The target is large ribosomal subunit protein uL22 from Candidatus Midichloriaceae, or possibly one domain of it.

Target sequence: MQVKATDRLVKSSVQKLNIIADLIRKENVNDAMLQLEFCKRKASKNLQNILKSAIANSQNNFGMDIDKLYVKEVKIGKSLTLKRSMVRARGRINRINKPFSRVTIIVEERG

Starting nanobody, numbered sequentially along the chain rather than by an antibody scheme: QVQLVESGGGSVQAGGSLRLSCAASGQTSSVDNYGWFRQAPGKEREGVAALHIARGRGYYADSVKGRFTVSLDNAKNTVYLQMNSLKPEDTALYYCAAMYFRVDPRSPSPFTKYWGQGTQVTVSA

Predicted complex (target, then binder):
Amino acid sequence: MQVKATDRLVKSSVQKLNIIADLIRKENVNDAMLQLEFCKRKASKNLQNILKSAIANSQNNFGMDIDKLYVKEVKIGKSLTLKRSMVRARGRINRINKPFSRVTIIVEERG
Amino acid sequence: QVQLVESGGGSVQAGGSLRLSCAASGQTSSVDNYGWFRQAPGKEREGVAALHIARGRGYYADSVKGRFTVSLDNAKNTVYLQMNSLKPEDTALYYCAAMYFRVDPRSPSPFTKYWGQGTQVTVSA
């Protein structure tokens, strides 16, 4: 039984997010949260919030045991709304080293 | 209720080492993690290291990874932070925290923390 949470507009690049996500993939959710809590990267808070939502969904909707939950998968891709929603500044095209990403965290009970 | 008393702080030249201690007492059996945090003047308190008690596994901020080691002496209920290769930017008031893993939608952190009083570490160039 897999439970997920998604944030469609994370203000970070896919590359930066994957660096942080690799720290939590396949980890128990307590260990993953510790890793994110002590990671000083700005985007780690975003992943922490998404993981928190996935854990809450698992407990509230399915009664899962938090001690058995682990991060099965972290899916990261570019957000389609990123390309359309960029804010212009004073008539200049202000691209755009500020990418947005879609992040889905999937948790599952072990064994 | 858990109580935490830090010690071992002091002044040291860059490149030196210090070992911080945090004696835990009271209701320690329900603590999930012990953490070390620090706060430099004019900055927010930041996490430095944490120990997952049941797994015996340490977690570290990127800025201290490879230089600091967290450990627990279960017999003494004492958490240690071994700090090697100290740099001036490590200067801060260091706090020990007892951490309880609790996912609460209203809380900004998945960990409820109880703090010690802190111990000062000063690293001169």

Nothing here was measured: every structure and every effect on binding is a computer prediction.

## Step 1: Pro105 to Leu

The binder's Pro105, in the CDR3 loop, only grazes the target's Lys52. Changing it to Leu is predicted to weaken binding greatly, and the model can no longer place the nanobody with confidence. So faint a contact hardly explains the loss. This stretch of the loop may have trouble accommodating a larger hydrophobic group.

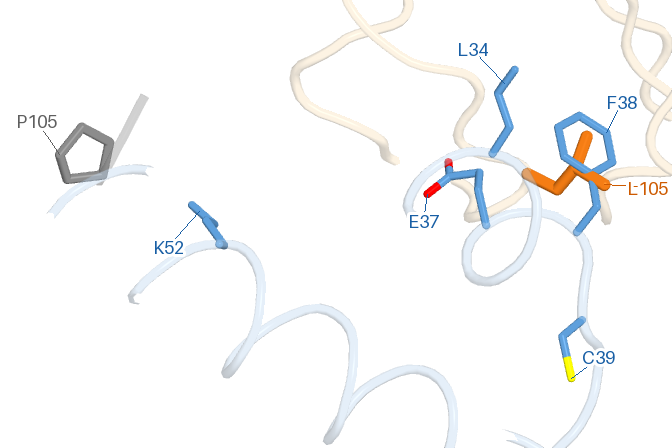
Pro105 to Leu, laid onto the parent's pose near the target's Leu34, Glu37, Phe38 and Lys52, with the old side chain gray, the new one orange and target residues blue. Only one of the repeated predictions is pictured each time, with dashes for its possible hydrogen bonds; only those that persist from model to model count as bonds in the text.

## Step 2: Tyr100 to Phe and Lys113 to Tyr

Both changes are in CDR3, where Tyr100 has no lasting contact with the target and Lys113 forms a salt bridge with the target's Glu37. Predicted binding stays about the same, so the parent sequence is kept. Phe100 also stays clear of the target, while Tyr113 hydrogen bonds to Glu37. A neutral donor can apparently stand in for the positive charge.

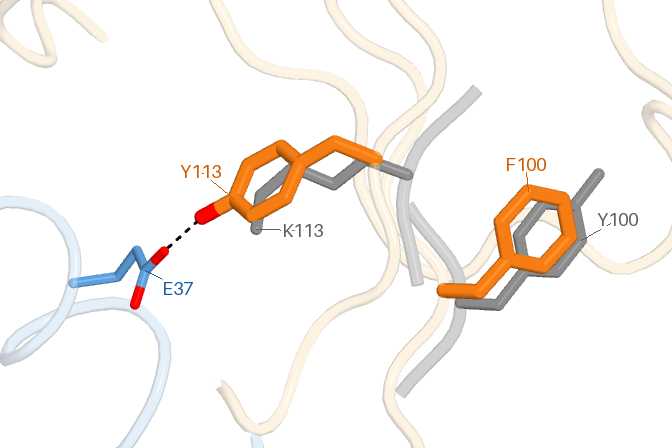
Lys113 to Tyr and Tyr100 to Phe, with the target's Glu37.

## Step 3: Asn33 to Asp and Phe101 to Arg

The binder's Asn33, in CDR1, rests against the target's Leu34. Phe101, in CDR3, lies across the target's Val29, Asn30, Met33 and Ile66. The two changes together are predicted to impair binding, and no reliable pose emerges. Both put a charge against largely nonpolar surface, where shedding water is costly, so either could be responsible.

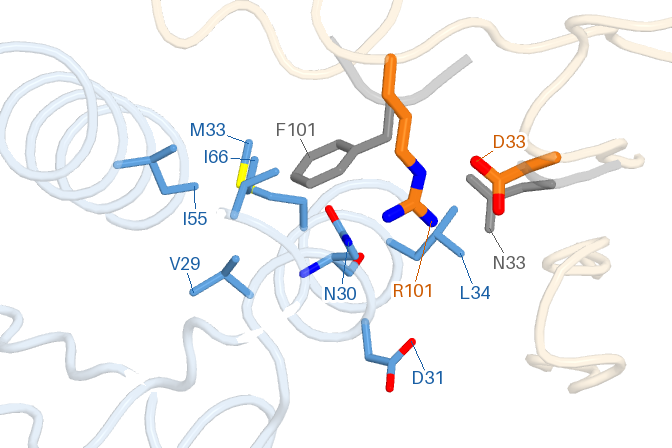
Phe101 to Arg and Asn33 to Asp, with the target's Val29, Asn30, Met33, Leu34 and Ile66.

## Step 4: Pro105 to Tyr

Here the CDR3 proline that brushes the target's Lys52 becomes an aromatic residue. The result is a large predicted loss, with the binder's position left uncertain. The bulky ring may be hard to fit without disturbing the loop.

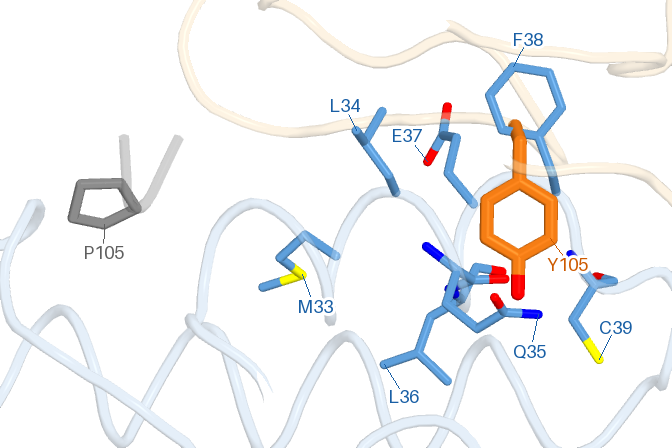
Pro105 to Tyr, laid onto the parent's pose beside the target's Met33 through Cys39.

## Step 5: Phe101 to Asn

This time the binder's Phe101 changes alone, giving up the ring that covers the target's Val29, Asn30, Met33 and Ile66. The change is predicted to weaken binding, and the model finds no convincing arrangement for the complex. Asn is uncharged but small and polar, which suggests that this patch needs a broad hydrophobic side chain.

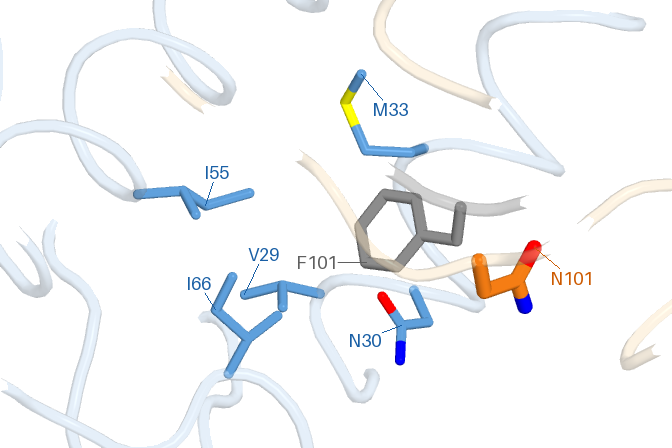
Phe101 to Asn, with the target's Val29, Asn30, Met33, Ile55 and Ile66.

## Step 6: Arg55 to Lys

In CDR2, the binder's Arg55 makes a salt bridge with the target's Asp31. Switching to Lys leaves predicted binding essentially unchanged, and the parent sequence stays. Lys55 keeps the salt bridge and lies against Asp31, so either long, positive side chain seems to serve.

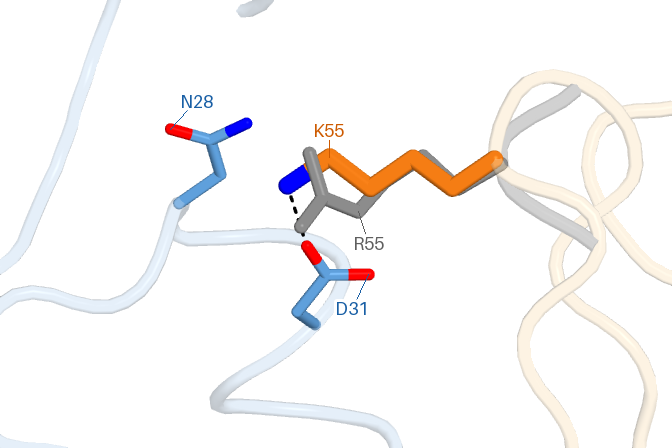
Arg55 to Lys, with the target's Asn28 and Asp31.

## Step 7: Arg55 to Leu and Pro110 to Glu

Arg55 in CDR2 pairs with the target's Asp31, and Pro110 in CDR3 sits against the target's Met33 and Gln48. Replacing both gives a predicted loss. Leu55 only skims Asp31, and Glu110 makes just a glancing contact with the target's Lys52. The binder's Ala50 picks up the target's Leu34, while its Phe111 leaves the target's Glu37. The broken salt bridge and the lost cover over Met33 are both plausible causes.

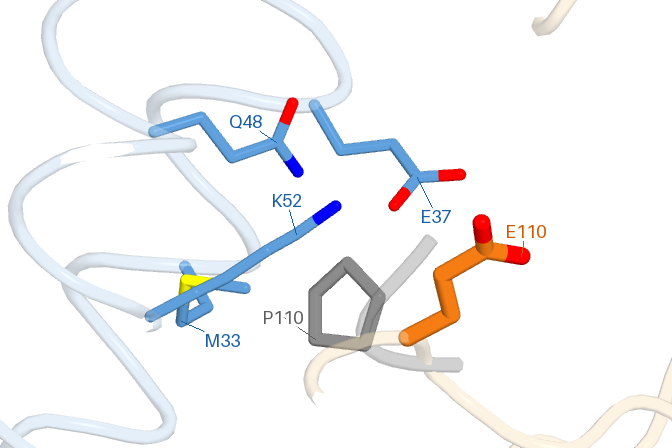
Pro110 to Glu, with the target's Met33, Glu37, Gln48 and Lys52.

## Step 8: Phe111 to Val

The ring of Phe111, in CDR3, presses against the target's Met33, Leu34 and Glu37, all on one helix. Val in its place is predicted to impair binding. It scarcely reaches Met33, and the binder's framework residue Phe37 loses contact with the target's Phe38. Val is hydrophobic but probably too short to fill the space.

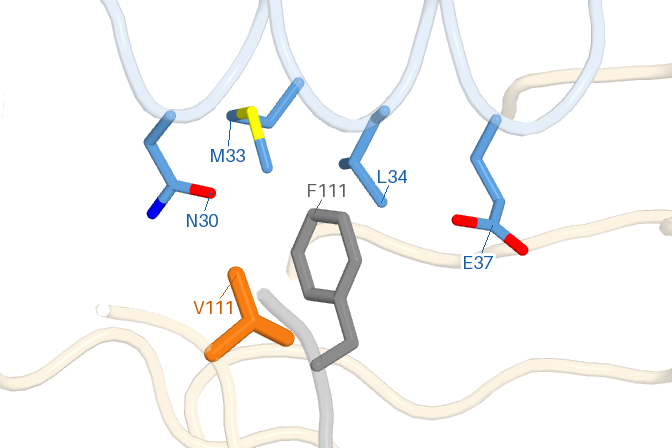
Phe111 to Val, with the target's Asn30, Met33, Leu34 and Glu37.

## Step 9: Pro108 to Thr and Phe111 to Tyr

In CDR3, Pro108 lightly touches the target's Lys52, and Phe111 covers the target's Met33, Leu34 and Glu37. The pair of changes makes no appreciable difference to predicted binding and is not kept. Thr108 grazes the target's Ala56, Tyr111 lies against Met33 and Lys52, and the binder's Phe37 parts from the target's Phe38. Keeping an aromatic ring at 111 likely preserves enough packing.

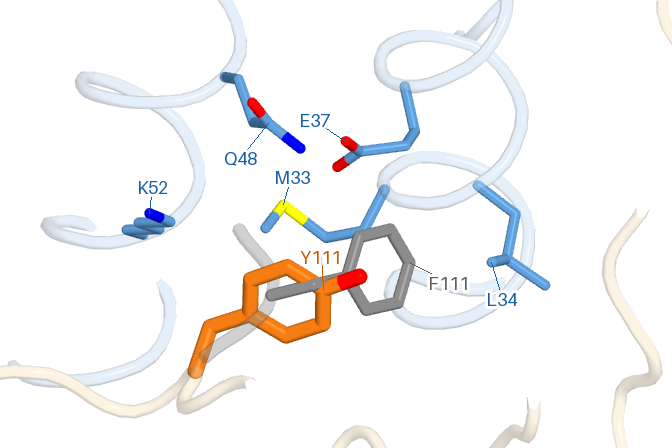
Phe111 to Tyr, with the old binder laid onto the new pose near the target's Met33, Leu34, Glu37, Gln48 and Lys52.

## Step 10: Pro105 to Trp

The binder's Pro105, just within reach of the target's Lys52, now takes the largest side chain. Trp is predicted to impair binding severely, and the pose becomes unreliable. Taken with Leu and Tyr, this suggests that the parent's loop tolerates hydrophobic bulk poorly here.

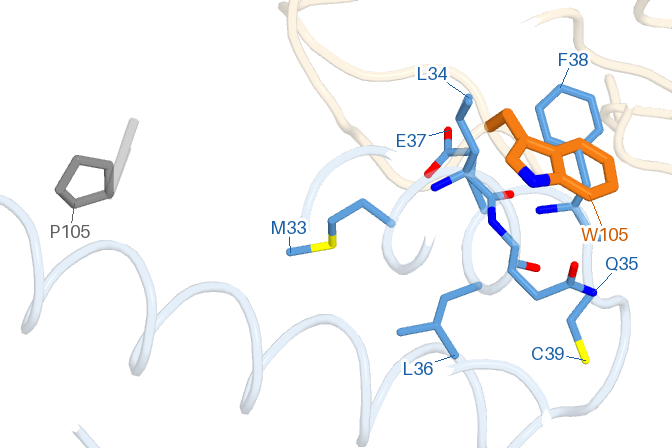
Pro105 to Trp, laid onto the parent's pose beside the target's Met33 through Cys39.

## Step 11: Phe111 to Thr

A small polar residue replaces the CDR3 ring that rests on the target's Met33, Leu34 and Glu37. A predicted loss follows, with no dependable placement of the binder. Thr resembles Val in shape and presumably leaves the same gap, with less nonpolar surface to offer.

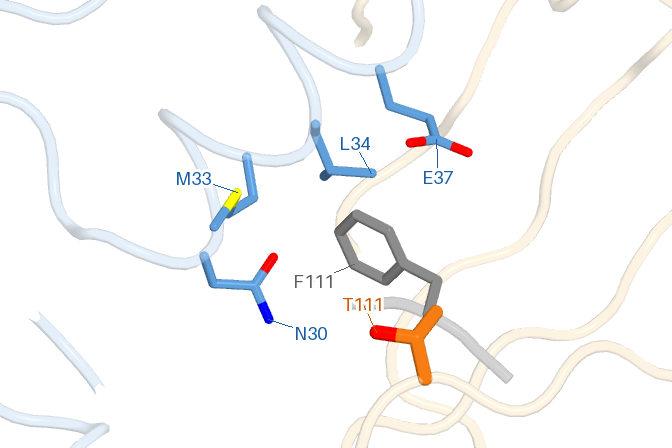
Phe111 to Thr, laid onto the parent's pose near the target's Asn30, Met33, Leu34 and Glu37.

## Step 12: His52 to Asp

The binder's His52, in CDR2, lies against the target's Asn30 and Leu34. Asp is predicted to strengthen binding, and this variant becomes the parent sequence. The contacts do not readily explain why, since Asp52 sits near the target's Asp31, where like charges should repel. The binder's Ala50 gains the target's Leu34, while its Phe37 loses the target's Phe38. Perhaps the binder's nearby Arg55 and Arg57 offset the new charge.

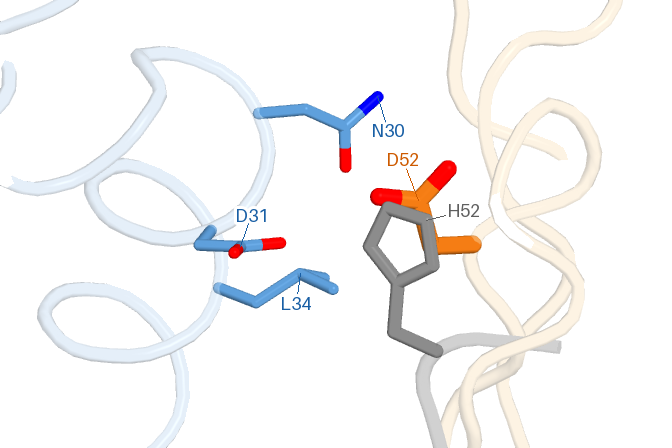
His52 to Asp, with the target's Asn30, Asp31 and Leu34.

## Step 13: Pro110 to Ile and Lys113 to Tyr

In the new parent sequence, CDR3's Pro110 no longer holds a consistent contact, while Lys113 leans on the target's Glu37 and forms a salt bridge with it. Together the changes are predicted to improve binding, and both are carried forward with Asp52.

Ile110 settles against the target's Met33, and Tyr113 hydrogen bonds to Glu37. The binder's Phe101 also reaches the target's Ile55, and its Val103 the target's Ala56. Broader hydrophobic packing is a likely reason, though neither change is tested alone.

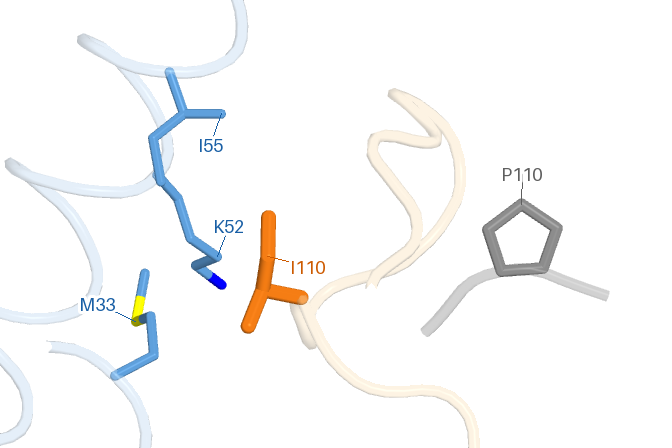
Pro110 to Ile, with the old binder laid onto the new pose near the target's Met33, Lys52 and Ile55.

## Step 14: Arg102 to Asn and Ser109 to Thr

Of these CDR3 residues, Arg102 has no regular partner on the target and Ser109 just brushes the target's Lys52. Changing both is predicted to weaken binding. Asn102 grazes Lys52, and Thr109 makes a backbone hydrogen bond with it. Contact with the target's Ala56 passes from the binder's Val103 to its Pro105, hinting at a less favorable seating of the loop.

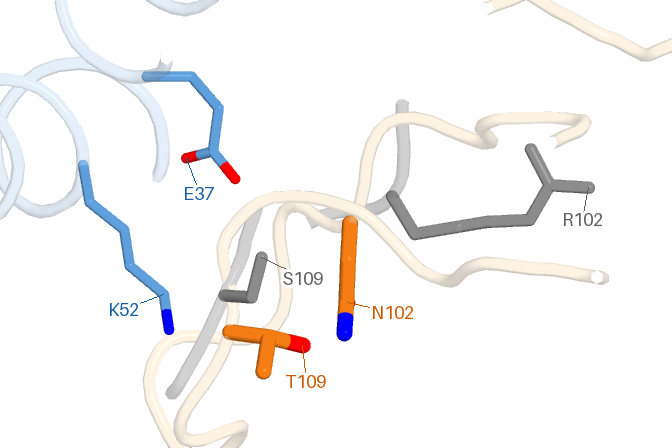
Ser109 to Thr and Arg102 to Asn, with the target's Glu37 and Lys52.

## Step 15: Asp52 to Asn and Tyr100 to Phe

CDR2's Asp52 now hydrogen bonds to the target's Asn30 and lies against the target's Asp31, while CDR3's Tyr100 makes no persistent contact. The outcome of changing both is a predicted loss.

Asn52 hydrogen bonds to Asp31 instead, and Phe100 stays off the target. The binder's Arg55 leaves the target's Asn28 for a salt bridge with Asp31. Its Ala50 loses the target's Leu34, and its Ile110 gains the target's Ile55. Since Phe100 was part of a neutral pair in step 2, suspicion falls on Asn52, whose missing charge may let CDR2 rearrange.

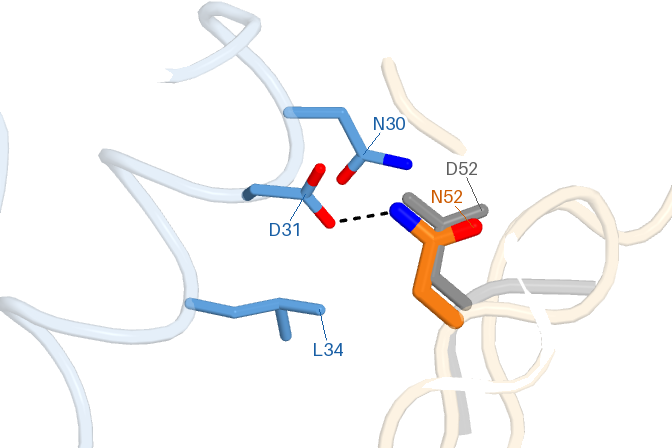
Asp52 to Asn, with the target's Asn30, Asp31 and Leu34.

## Step 16: Pro105 to Arg

In the current parent sequence, CDR3's Pro105 is not reliably in touch with the target. With Arg there, predicted binding holds about level, and the change is not kept. Arg105 lies along the target's Ala56 and hydrogen bonds to the target's Asn57. A flexible side chain with a polar tip may fit where hydrophobic bulk did not, although the parent has also changed since those steps.

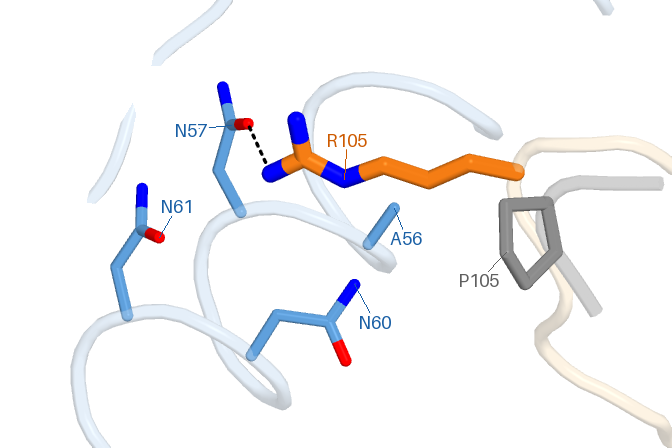
Pro105 to Arg, with the target's Ala56, Asn57, Asn60 and Asn61.

## Step 17: Asn33 to Asp and Ser107 to Asp

CDR1's Asn33 hydrogen bonds to the target's Asn30 and touches the target's Leu34, while CDR3's Ser107 has no stable contact. The two acids bring a large predicted loss. Asp33 keeps the same contacts, Asp107 makes a backbone hydrogen bond with the target's Lys52, and the binder's Phe101 loses the target's Ile55. These shifts seem too small to explain it. Extra negative charge near the binder's Asp52 and the target's Asp31 may contribute, but Asp33 is not tested alone.

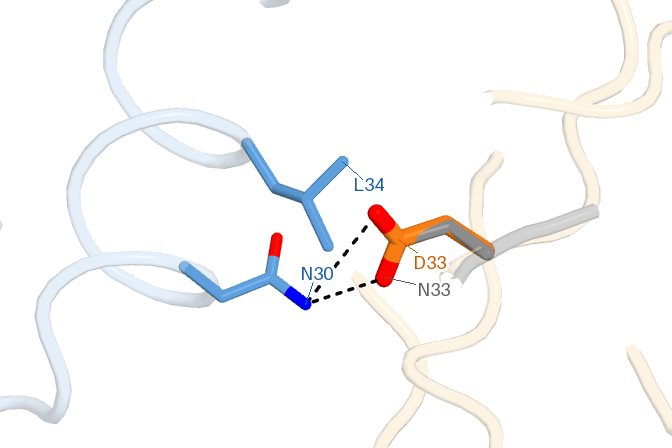
Asn33 to Asp, with the target's Asn30 and Leu34.

## Step 18: Arg102 to Asn

The CDR3 residue Arg102, which does not steadily engage the target, now changes by itself. This is predicted to impair binding. Asn102 finds no partner either, but the binder's Val103 again loses the target's Ala56. Arg102 may help shape the loop, and its removal could account for the loss in step 14.

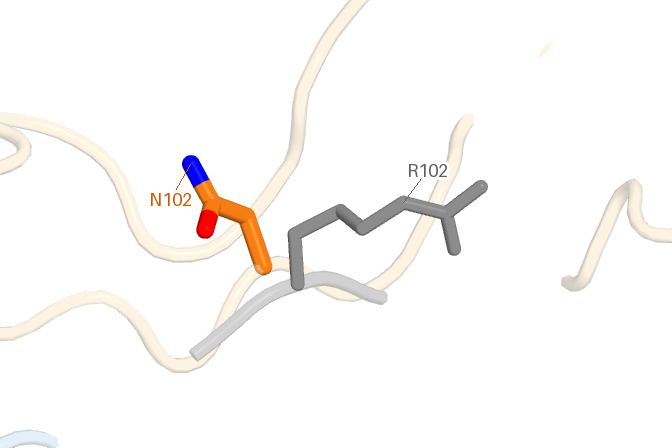
Arg102 to Asn, with no target residue close enough to be drawn.

## Step 19: Ile110 to Leu and Tyr113 to Phe

In CDR3, Ile110 rests on the target's Met33, and Tyr113 hydrogen bonds to the target's Glu37. These conservative changes are together predicted to weaken binding, so the parent sequence stands. Leu110 keeps Met33 and adds the target's Lys52, whereas Phe113 hardly meets Glu37. The missing hydroxyl is the likelier cause, though Leu's different branching could also matter.

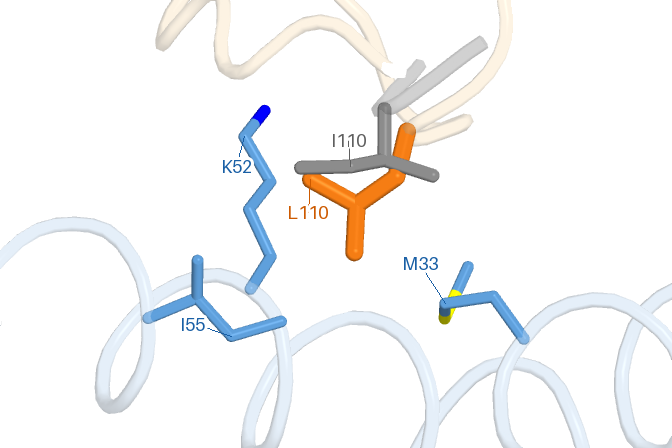
Ile110 to Leu, with the target's Met33, Lys52 and Ile55.

## The resulting design

The best design overall comes from step 13 and carries His52 to Asp, Pro110 to Ile and Lys113 to Tyr. It shows a large predicted gain over the starting nanobody, with moderate confidence in the modelled interface.

Final sequence: QVQLVESGGGSVQAGGSLRLSCAASGQTSSVDNYGWFRQAPGKEREGVAALDIARGRGYYADSVKGRFTVSLDNAKNTVYLQMNSLKPEDTALYYCAAMYFRVDPRSPSIFTYYWGQGTQVTVSA

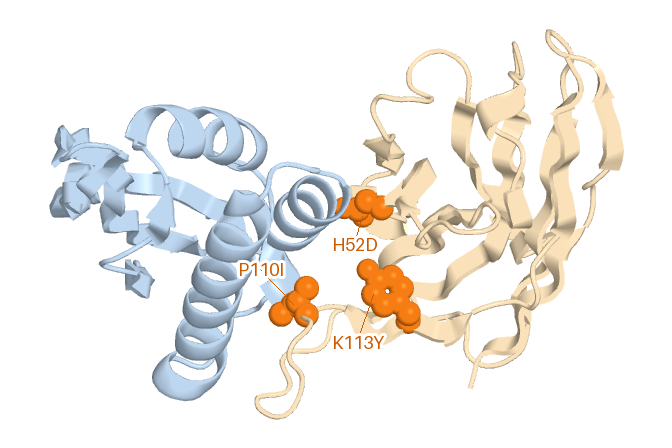
The whole final complex, with the target pale blue, the binder pale orange and the side chains that differ from the start as orange spheres.

## What this target wants

The predictions favor hydrophobic cover over the target's helices. On the binder, that means a large nonpolar ring at 101 against the target's Val29, Ile55 and Ile66, and an aromatic residue at 111 against the target's Met33 and Leu34. The binder's Ile110, Val103, Met99 and Ala50 extend this surface, though the last three are never varied.

Around it, the predictions favor polar partners. The binder's Asp52 and Asn33 hydrogen bond to the target's Asn30, and position 113 seems to need a donor such as Tyr for the target's Glu37. A long, positive side chain suits binder position 55, near the target's Asn28 and Asp31. The binder's Arg57 and Tyr59 also engage Asp31, and its Glu46 pairs with the target's Lys40.

The predictions argue against small residues at binder positions 101 and 111, hydrophobic bulk at 105, acids at 33 and 107 together, and replacing Arg102 with Asn, even though that arginine has no lasting contact with the target.